# Designing a minibinder against a cyanobacterial peptidase M15A domain

This site poses a mixed chemical problem: much of it is loop, where charged side chains lie beside glycines that offer little but backbone. A binder has to cover nonpolar patches while accommodating the polar groups around them. The target was a peptidase M15A C-terminal domain-containing protein from Cyanophyceae, and the binder was an 80-residue helical miniprotein. All structures and outcomes here were computed, and none was tested experimentally.

Target sequence: MDSKLIDWNNPNSNVSKYFKVYEVTNRDLRRIPPTQEIKDRVIRLALELDKIREQWNGPIGVTSWYRPPAINRQVGGVPNSQHLNGGAADIYPIGRDGVQFEQWLDQRWSMALGYGQRSGRGFTHVDLRSGRIRWDY

Starting binder: MSILEILKETFYKAFDEERAEKLAKLLSKRVDPEFVKRFKKAVDNSNPDDDDYHQAFQEFYEIYLKNDPELQKEFFEIFD

A model of the two together, with the target as the first chain:
């Protein structure tokens, strides 16, 4: 998806095949990506998530994606969170078992993944950092 | 409010209007009204970034979708 074709002010605009602007912004105007670099990372991650969506073959929801500094602080995010640069999302399988989804994703995600589901948080964190980085919450 | 209206409002928090309406129509006569009240409360009280509303969807899956493949198929088709 060309970032110039995305209407970031329209919650229903597509960022990618399966993901929409409201999933990035949580319908909060403060969470519209402010720079092209952040928009580009959001799109990069969305394209990777499209691949996961095709393989999982079931709907995937987003609890959190882009967090500007004020939002990241409010939710207790670490100061160098990858959510701050648009390259991280907290995701879950809509209408399916979250722990099983996380285990399945762990085997297929080559970049950074946080085990939120097995840590009792109800999401799996993924981000674009290279190397198979893994942690519990 | 009716079960249909409660479900519409609850799903709109998580999804676009079209999906929320389709989901509410699919489920309004197939779910226990007391579950719908608990589900709405859980979704409404969730912090989107700490996010317990996906746990509410996990409970929905366990009660209604896990052992009903016809309903599960209809549910998933709304997201295609």
């Amino acid at each position: 998806m060309d970032s110039k074709l995305i209407d970031w002010n329209n919650p229903n605009s597509n960022v990618s095949k399966y993901f929409k602007v409201y999933e990035v912004t949580n319908r909060d105007l403060r969470r519209i990506p402010p720079t092209q670099e952040i928009k580009d990372r959001v799109i990069r991650l969305a394209l990777e998530l499209d691949k996961i969506r095709e393989q999982w073959n079931g709907p995937i929801g987003v609890t959190s994606w882009y967090r500007p500094p004020a939002i990241n602080r409010q939710v207790g995010g670490v100061p160098n969170s990858q959510h701050l640069n648009g390259g991280a999302a907290d995701i879950y399988p809509i209408g399916r078992d979250g722990v099983q989804f996380e285990q399945w994703l762990d085997q297929r995600w080559s970049m950074a993944l946080g085990y939120g589901q097995r840590s009792g948080r109800g999401f799996t964190h993924v981000d674009l950092r290279s190397g198979r980085i893994r942690w519990d919450y | 409010m009716s079960i249909l209206e409660i479900l519409k409002e609850t799903f709109y928090k998580a999804f676009d209007e079209e999906r929320a309406e389709k989901l509410a129509k699919l489920l309004s006569k197939r779910v226990d009204p007391e579950f719908v009240k608990r589900f709405k409360k859980a979704v409404d009280n969730s912090n989107p970034d700490d996010d317990d509303y996906h746990q509410a969807f996990q409970e929905f899956y366990e009660i209604y979708l896990k052992n009903d493949p016809e309903l599960q198929k209809e549910f998933f088709e709304i997201f295609d």

Each round changed the best design so far and was compared with it. Swaps always name binder residues.

## Round 1: Phe76Tyr + Phe79Ala

Phe76Tyr + Phe79Ala, both in helix 5, gave a large predicted loss and was discarded. Phe76 had rested against target Pro59, Gly95 and Arg96, and Phe79 against target Pro59 and Ile94. The variant could not be placed reliably on the target, so its contacts were unknown, and this round alone could not separate the swaps.

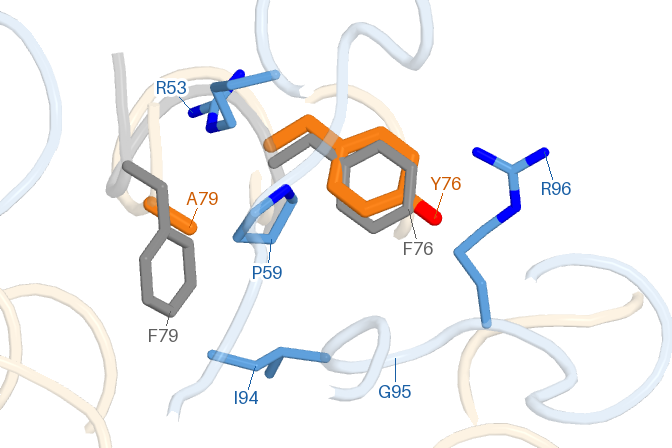
Phe76Tyr + Phe79Ala near target Pro59, Ile94, Gly95 and Arg96, with old side chains gray, new ones orange and target residues blue. Here and below, any dashes link polar atoms that lie close in one sampled model; the discussion ignores those that don't recur across predictions.

## Round 2: Ala14Met + Gln58His

With Ala14Met + Gln58His, predicted binding was about the same, and neither swap was kept. In helix 1, Met14 only grazed target Tyr22 and Tyr92. In helix 4, His58 gave up glutamine's hydrogen bonds to target Asp97 and the Gly98 backbone. New interactions, including a hydrogen bond from binder Tyr61 to the Asp97 backbone, may have compensated.

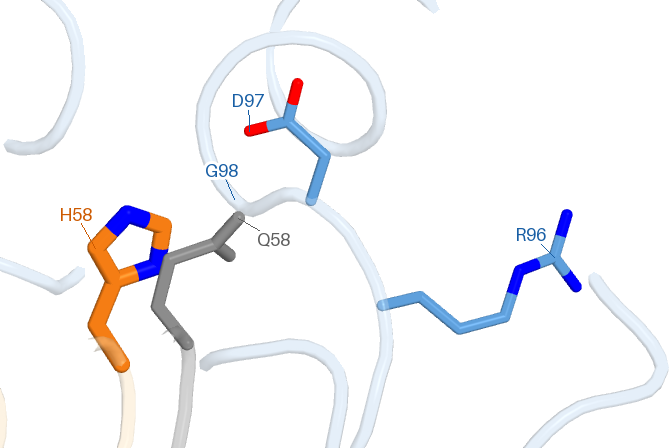
Gln58His beside target Arg96, Asp97 and Gly98.

## Round 3: Phe76Tyr

Phe76Tyr alone was computed to be neutral and was not retained. Tyrosine preserved the packing against target Pro59, Gly95 and Arg96 and added a hydrogen bond to the Gly95 backbone. This tolerance suggested that round 1 had suffered from removing the Phe79 ring, alone or in combination with Tyr76.

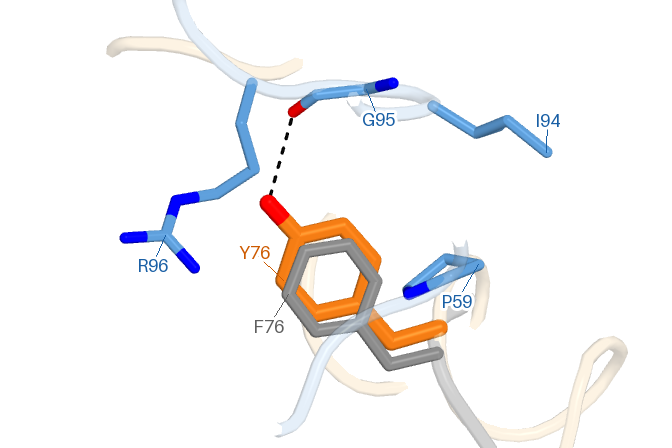
Phe76Tyr with target Pro59, Ile94, Gly95 and Arg96.

## Round 4: Tyr12Leu

Tyr12Leu left the design about as likely to bind, by the model, so tyrosine stayed. Its ring in helix 1 had lain against target Arg27, which leucine scarcely reached. That packing appeared dispensable.

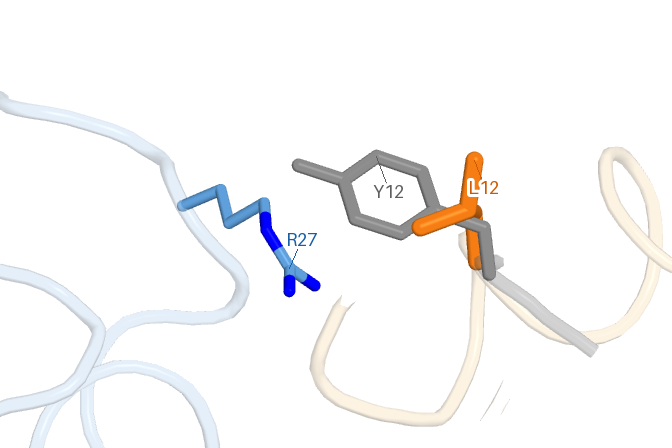
Tyr12Leu next to target Arg27.

## Round 5: Pro48Gln

Pro48Gln brought no clear predicted change and was set aside. Proline had only brushed target Asn26 and Thr63 from its binder loop, whereas the longer glutamine packed against both. More contact did not by itself bring an advantage.

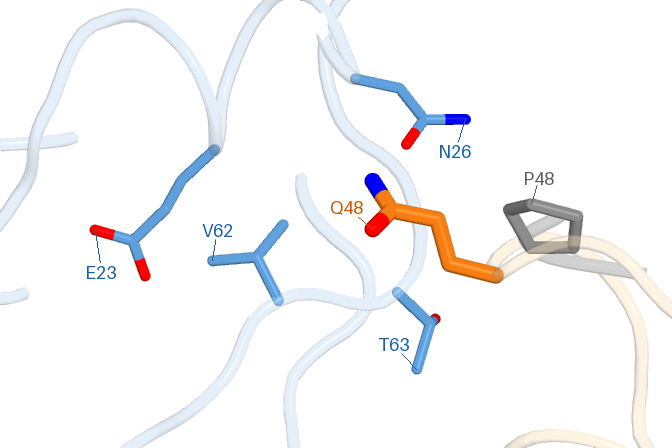
Pro48Gln near target Glu23, Asn26, Val62 and Thr63.

## Round 6: Asp50Glu

Asp50Glu was predicted to bind about equally well and was not adopted. Aspartate had skimmed target Val75, Arg121 and Phe123, and glutamate skimmed Thr63 and Val75. Lengthening this loop side chain preserved its charge and left it peripheral.

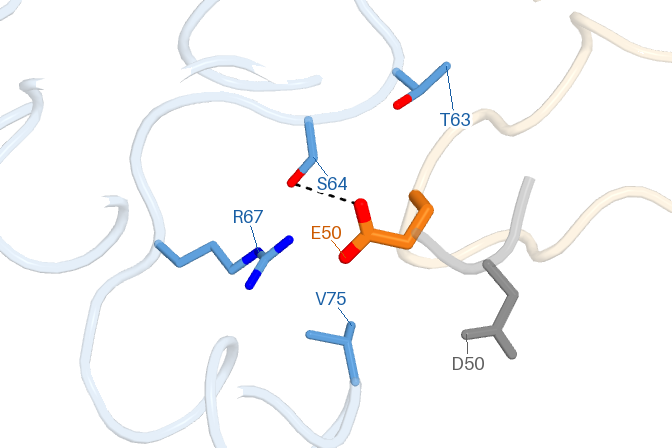
Asp50Glu near target Thr63, Ser64, Arg67 and Val75, with the old binder superimposed on the new pose.

## Round 7: Asp51Ala

Asp51Ala produced a better predicted binder, which became the best design so far. Aspartate had packed against target Thr63, while alanine made only glancing contact with target Arg121. Elsewhere, binder Gln72 gained a hydrogen bond to the target's Gly95 backbone.

The contacts did not readily explain the gain. One possibility is that alanine avoided the cost of drawing a carboxylate partly out of water. Asp51 had formed a salt bridge with target Arg121 in rounds 2, 3 and 5, without any overall predicted benefit.

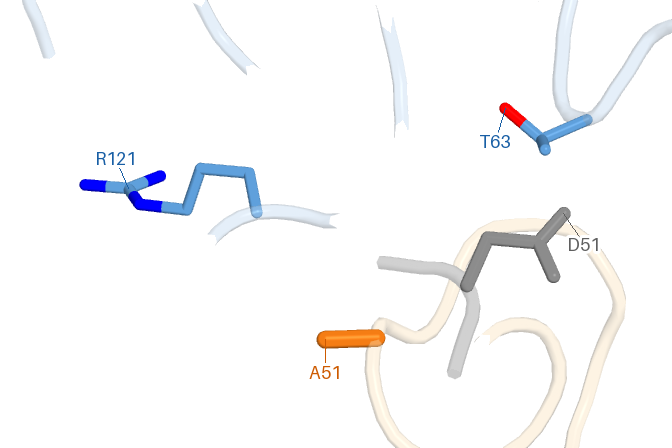
Asp51Ala beside target Thr63 and Arg121.

## Round 8: Lys13Arg + Ala14Glu

Lys13Arg + Ala14Glu was neither a predicted gain nor a loss, and the Ala51 design stood. In helix 1, Arg13 remained at the fringe, near target Asn26 and Arg27. Glu14 packed against target Tyr92 and hydrogen-bonded to it, but the bond from binder Gln72 disappeared, possibly offsetting this.

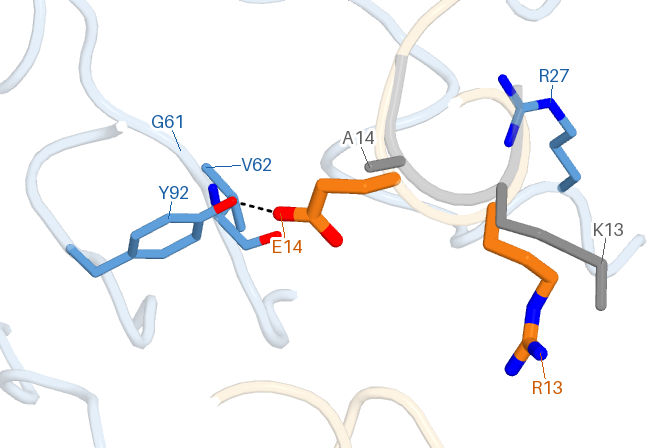
Lys13Arg + Ala14Glu with target Arg27, Gly61, Val62 and Tyr92.

## Round 9: Ala14Leu + Phe57Arg

Ala14Leu + Phe57Arg gave a large predicted gain, and both swaps were carried forward with Ala51. Leu14, like alanine, only grazed target Tyr22. In helix 4, Phe57 had made no consistent target contact, whereas Arg57 lay against target Tyr92 and hydrogen-bonded to the Gly122 backbone. Binder Ala51 also settled against Gly122, and binder Gln58 hydrogen-bonded to target Asp97.

Arginine suits such a spot because its long chain can cover an aromatic ring while its tip donates to a backbone carbonyl. That offered a plausible explanation, but neither swap was tried alone, so the credit belonged to the pair.

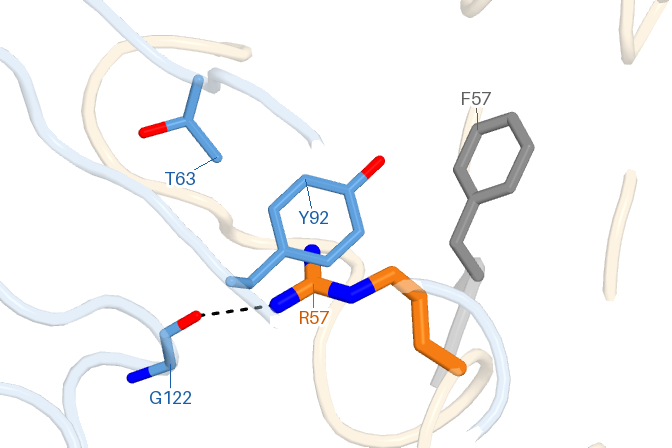
Phe57Arg with target Thr63, Tyr92 and Gly122.

## Round 10: His54Asn

His54Asn was predicted to bind far worse and was dropped. From helix 4, histidine had hydrogen-bonded to the target's Gly120 backbone and packed against Arg121 and Gly122. Asparagine bonded to the Arg121 backbone instead and kept only the Gly122 packing. The ring's reach and flat surface probably mattered, since a replacement hydrogen bond was not enough.

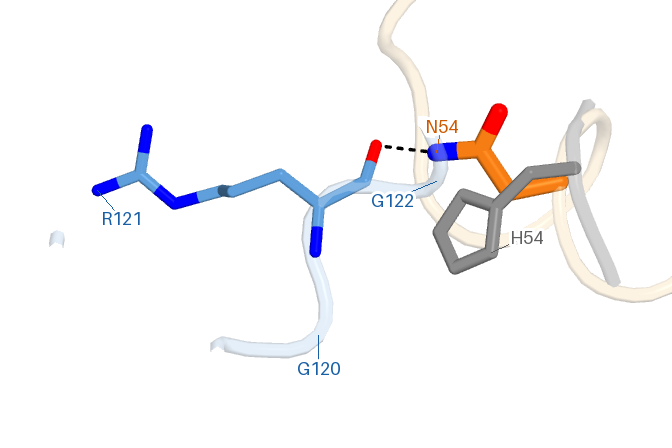
His54Asn against target Gly120, Arg121 and Gly122.

## Round 11: Phe75Ile

Phe75Ile, in helix 5, made a much poorer predicted binder, so phenylalanine remained. The ring had packed against target Ile94, which the shorter, branched side chain hardly met. The hydrogen bond from binder Gln58 to target Asp97 also vanished. Hydrophobicity without sufficient reach seemed inadequate here.

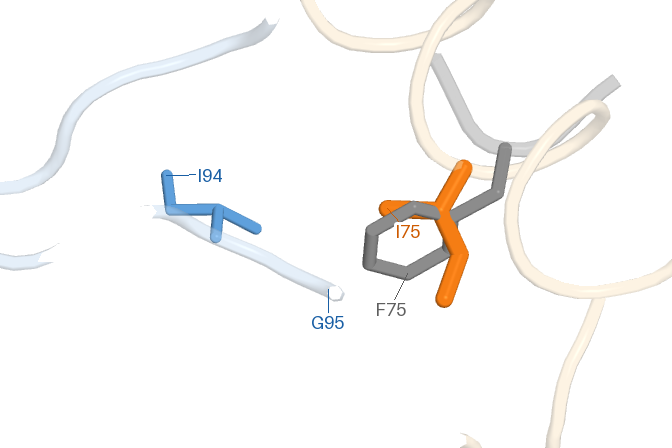
Phe75Ile beside target Ile94 and Gly95.

## Round 12: Leu65Ile

Leu65Ile was computed to be strongly unfavorable and was not kept. Both isomers packed against target Gly95, so the local contact did not explain the result. Isoleucine branches closer to the backbone and may have disturbed the seating of helix 4, consistent with binder Asp49 and Ala51 losing their packing against target Ser64 and Gly122, respectively.

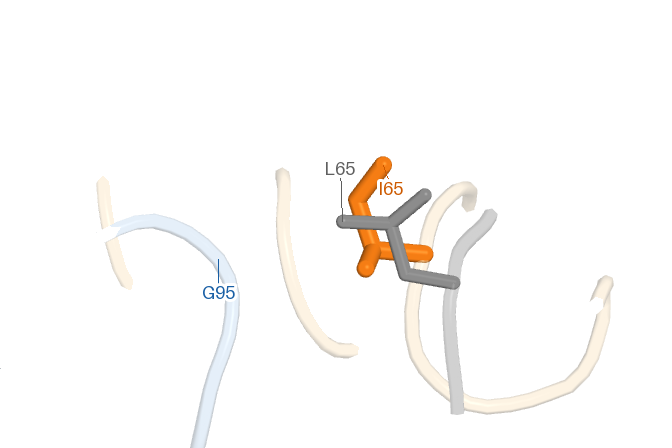
Leu65Ile next to target Gly95.

## Round 13: Lys13Arg + His54Asn

Lys13Arg + His54Asn left the design much less likely to bind, by the model, and both were discarded. Arg13 again only brushed target Asn26 and Arg27, while Asn54 again lacked histidine's bond to target Gly120 and its packing against Arg121. His54Asn alone had caused a large predicted loss, and the peripheral arginine did not rescue it.

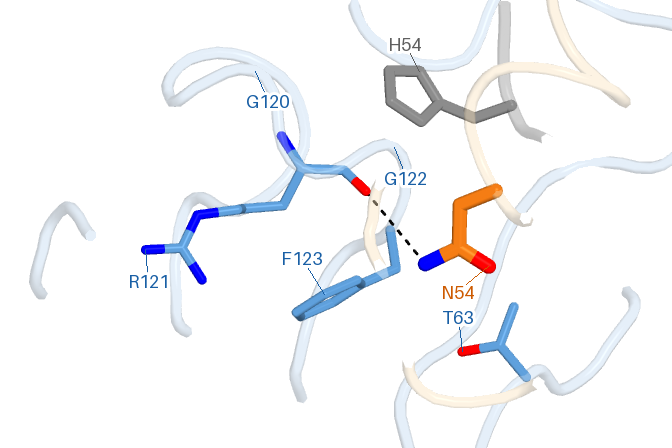
His54Asn with target Thr63, Gly120, Arg121, Gly122 and Phe123.

## Round 14: Phe15Tyr + Leu65Ile

For Phe15Tyr + Leu65Ile the predicted loss was large, and the best design so far was unchanged. In the loop after helix 1, Tyr15 retained phenylalanine's backbone hydrogen bond to target Arg27 and its packing against Ile94, and added a bond to Tyr92. Ile65 now made only faint contact with target Gly95. Given round 12, Leu65Ile could account for the outcome, leaving the value of Tyr15 unresolved.

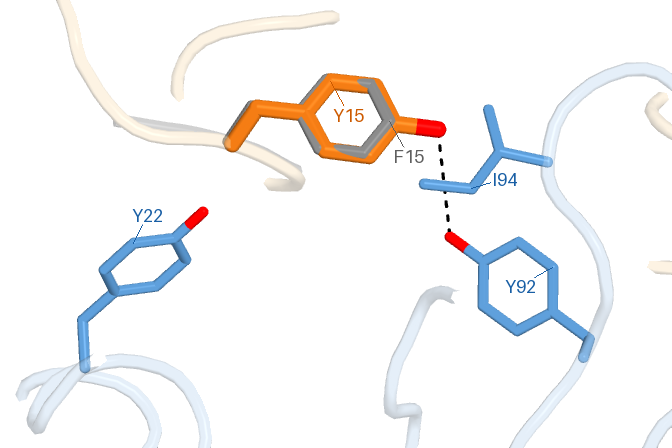
Phe15Tyr near target Tyr22, Tyr92 and Ile94.

## Round 15: Asn45Thr + Phe76Thr

Asn45Thr + Phe76Thr was predicted to bind worse and was set aside. Position 45, in helix 3, had no lasting target contact with either residue. Thr76 still met target Pro59 and Gly95 but no longer reached Arg96. Losing the ring was a reasonable suspect, since tyrosine had been tolerated, although an effect of Thr45 on its helix could not be excluded.

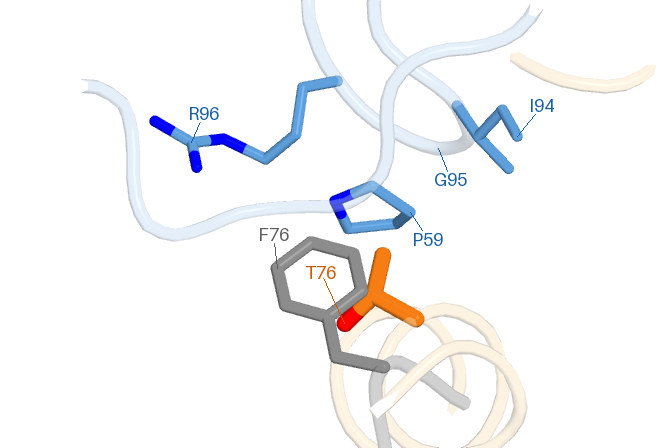
Phe76Thr with target Pro59, Ile94, Gly95 and Arg96.

## Round 16: Gln58Met

Gln58Met was computed to be highly unfavorable, and glutamine was retained. Its amide had hydrogen-bonded to target Asp97, whereas methionine, lacking a side-chain donor, found no stable contact. Histidine had also lost that bond in round 2 without a predicted penalty, though in a different background and with a second swap. Polarity beside Asp97 may therefore have mattered more than the specific bond.

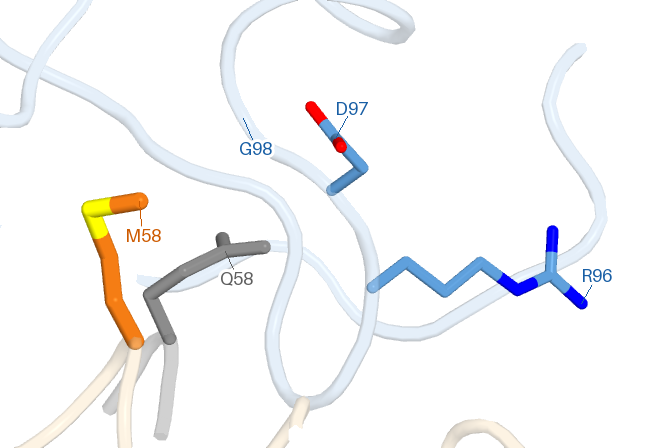
Gln58Met beside target Arg96, Asp97 and Gly98.

## The resulting design

The best design overall came from round 9 and carried Ala14Leu + Asp51Ala + Phe57Arg. It was a far better predicted binder than the start, with a confidently modelled interface.

Final binder: MSILEILKETFYKLFDEERAEKLAKLLSKRVDPEFVKRFKKAVDNSNPDDADYHQARQEFYEIYLKNDPELQKEFFEIFD

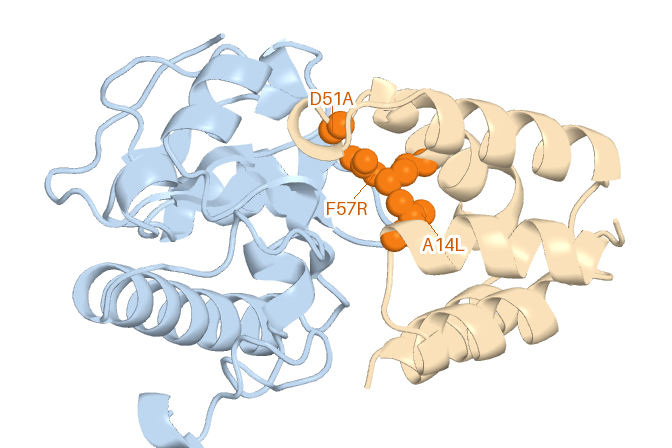
The whole final complex, with the target pale blue, the binder pale orange and side chains that differ from the start as orange spheres.

## What this target wants from a binder

Around target Pro59 and the Ile94 to Arg96 stretch, the predictions favor well-fitted hydrophobic side chains: phenylalanine at binder position 75, leucine at 65, and probably aromatic rings at 76 and 79. Binder Phe15 and Tyr61 also covered this region.

Along target Gly120 to Gly122, they favor side chains that both pack and hydrogen-bond to backbone, namely binder His54 and Arg57, the latter supported only together with Leu14. Nearby, they prefer alanine to aspartate at binder position 51, and a polar residue such as Gln58 facing target Asp97.

The modelled interface also retained salt bridges from binder Asp16, Asp49 and Asp80 to target Lys20, Arg31 and Arg53, respectively, although those binder positions were never varied.

The predictions argue against isoleucine at binder positions 65 or 75, asparagine at 54, methionine at 58 and, less directly, small residues at 76 or 79. They favor preserving the shape of these central side chains over merely adding contacts at the edge.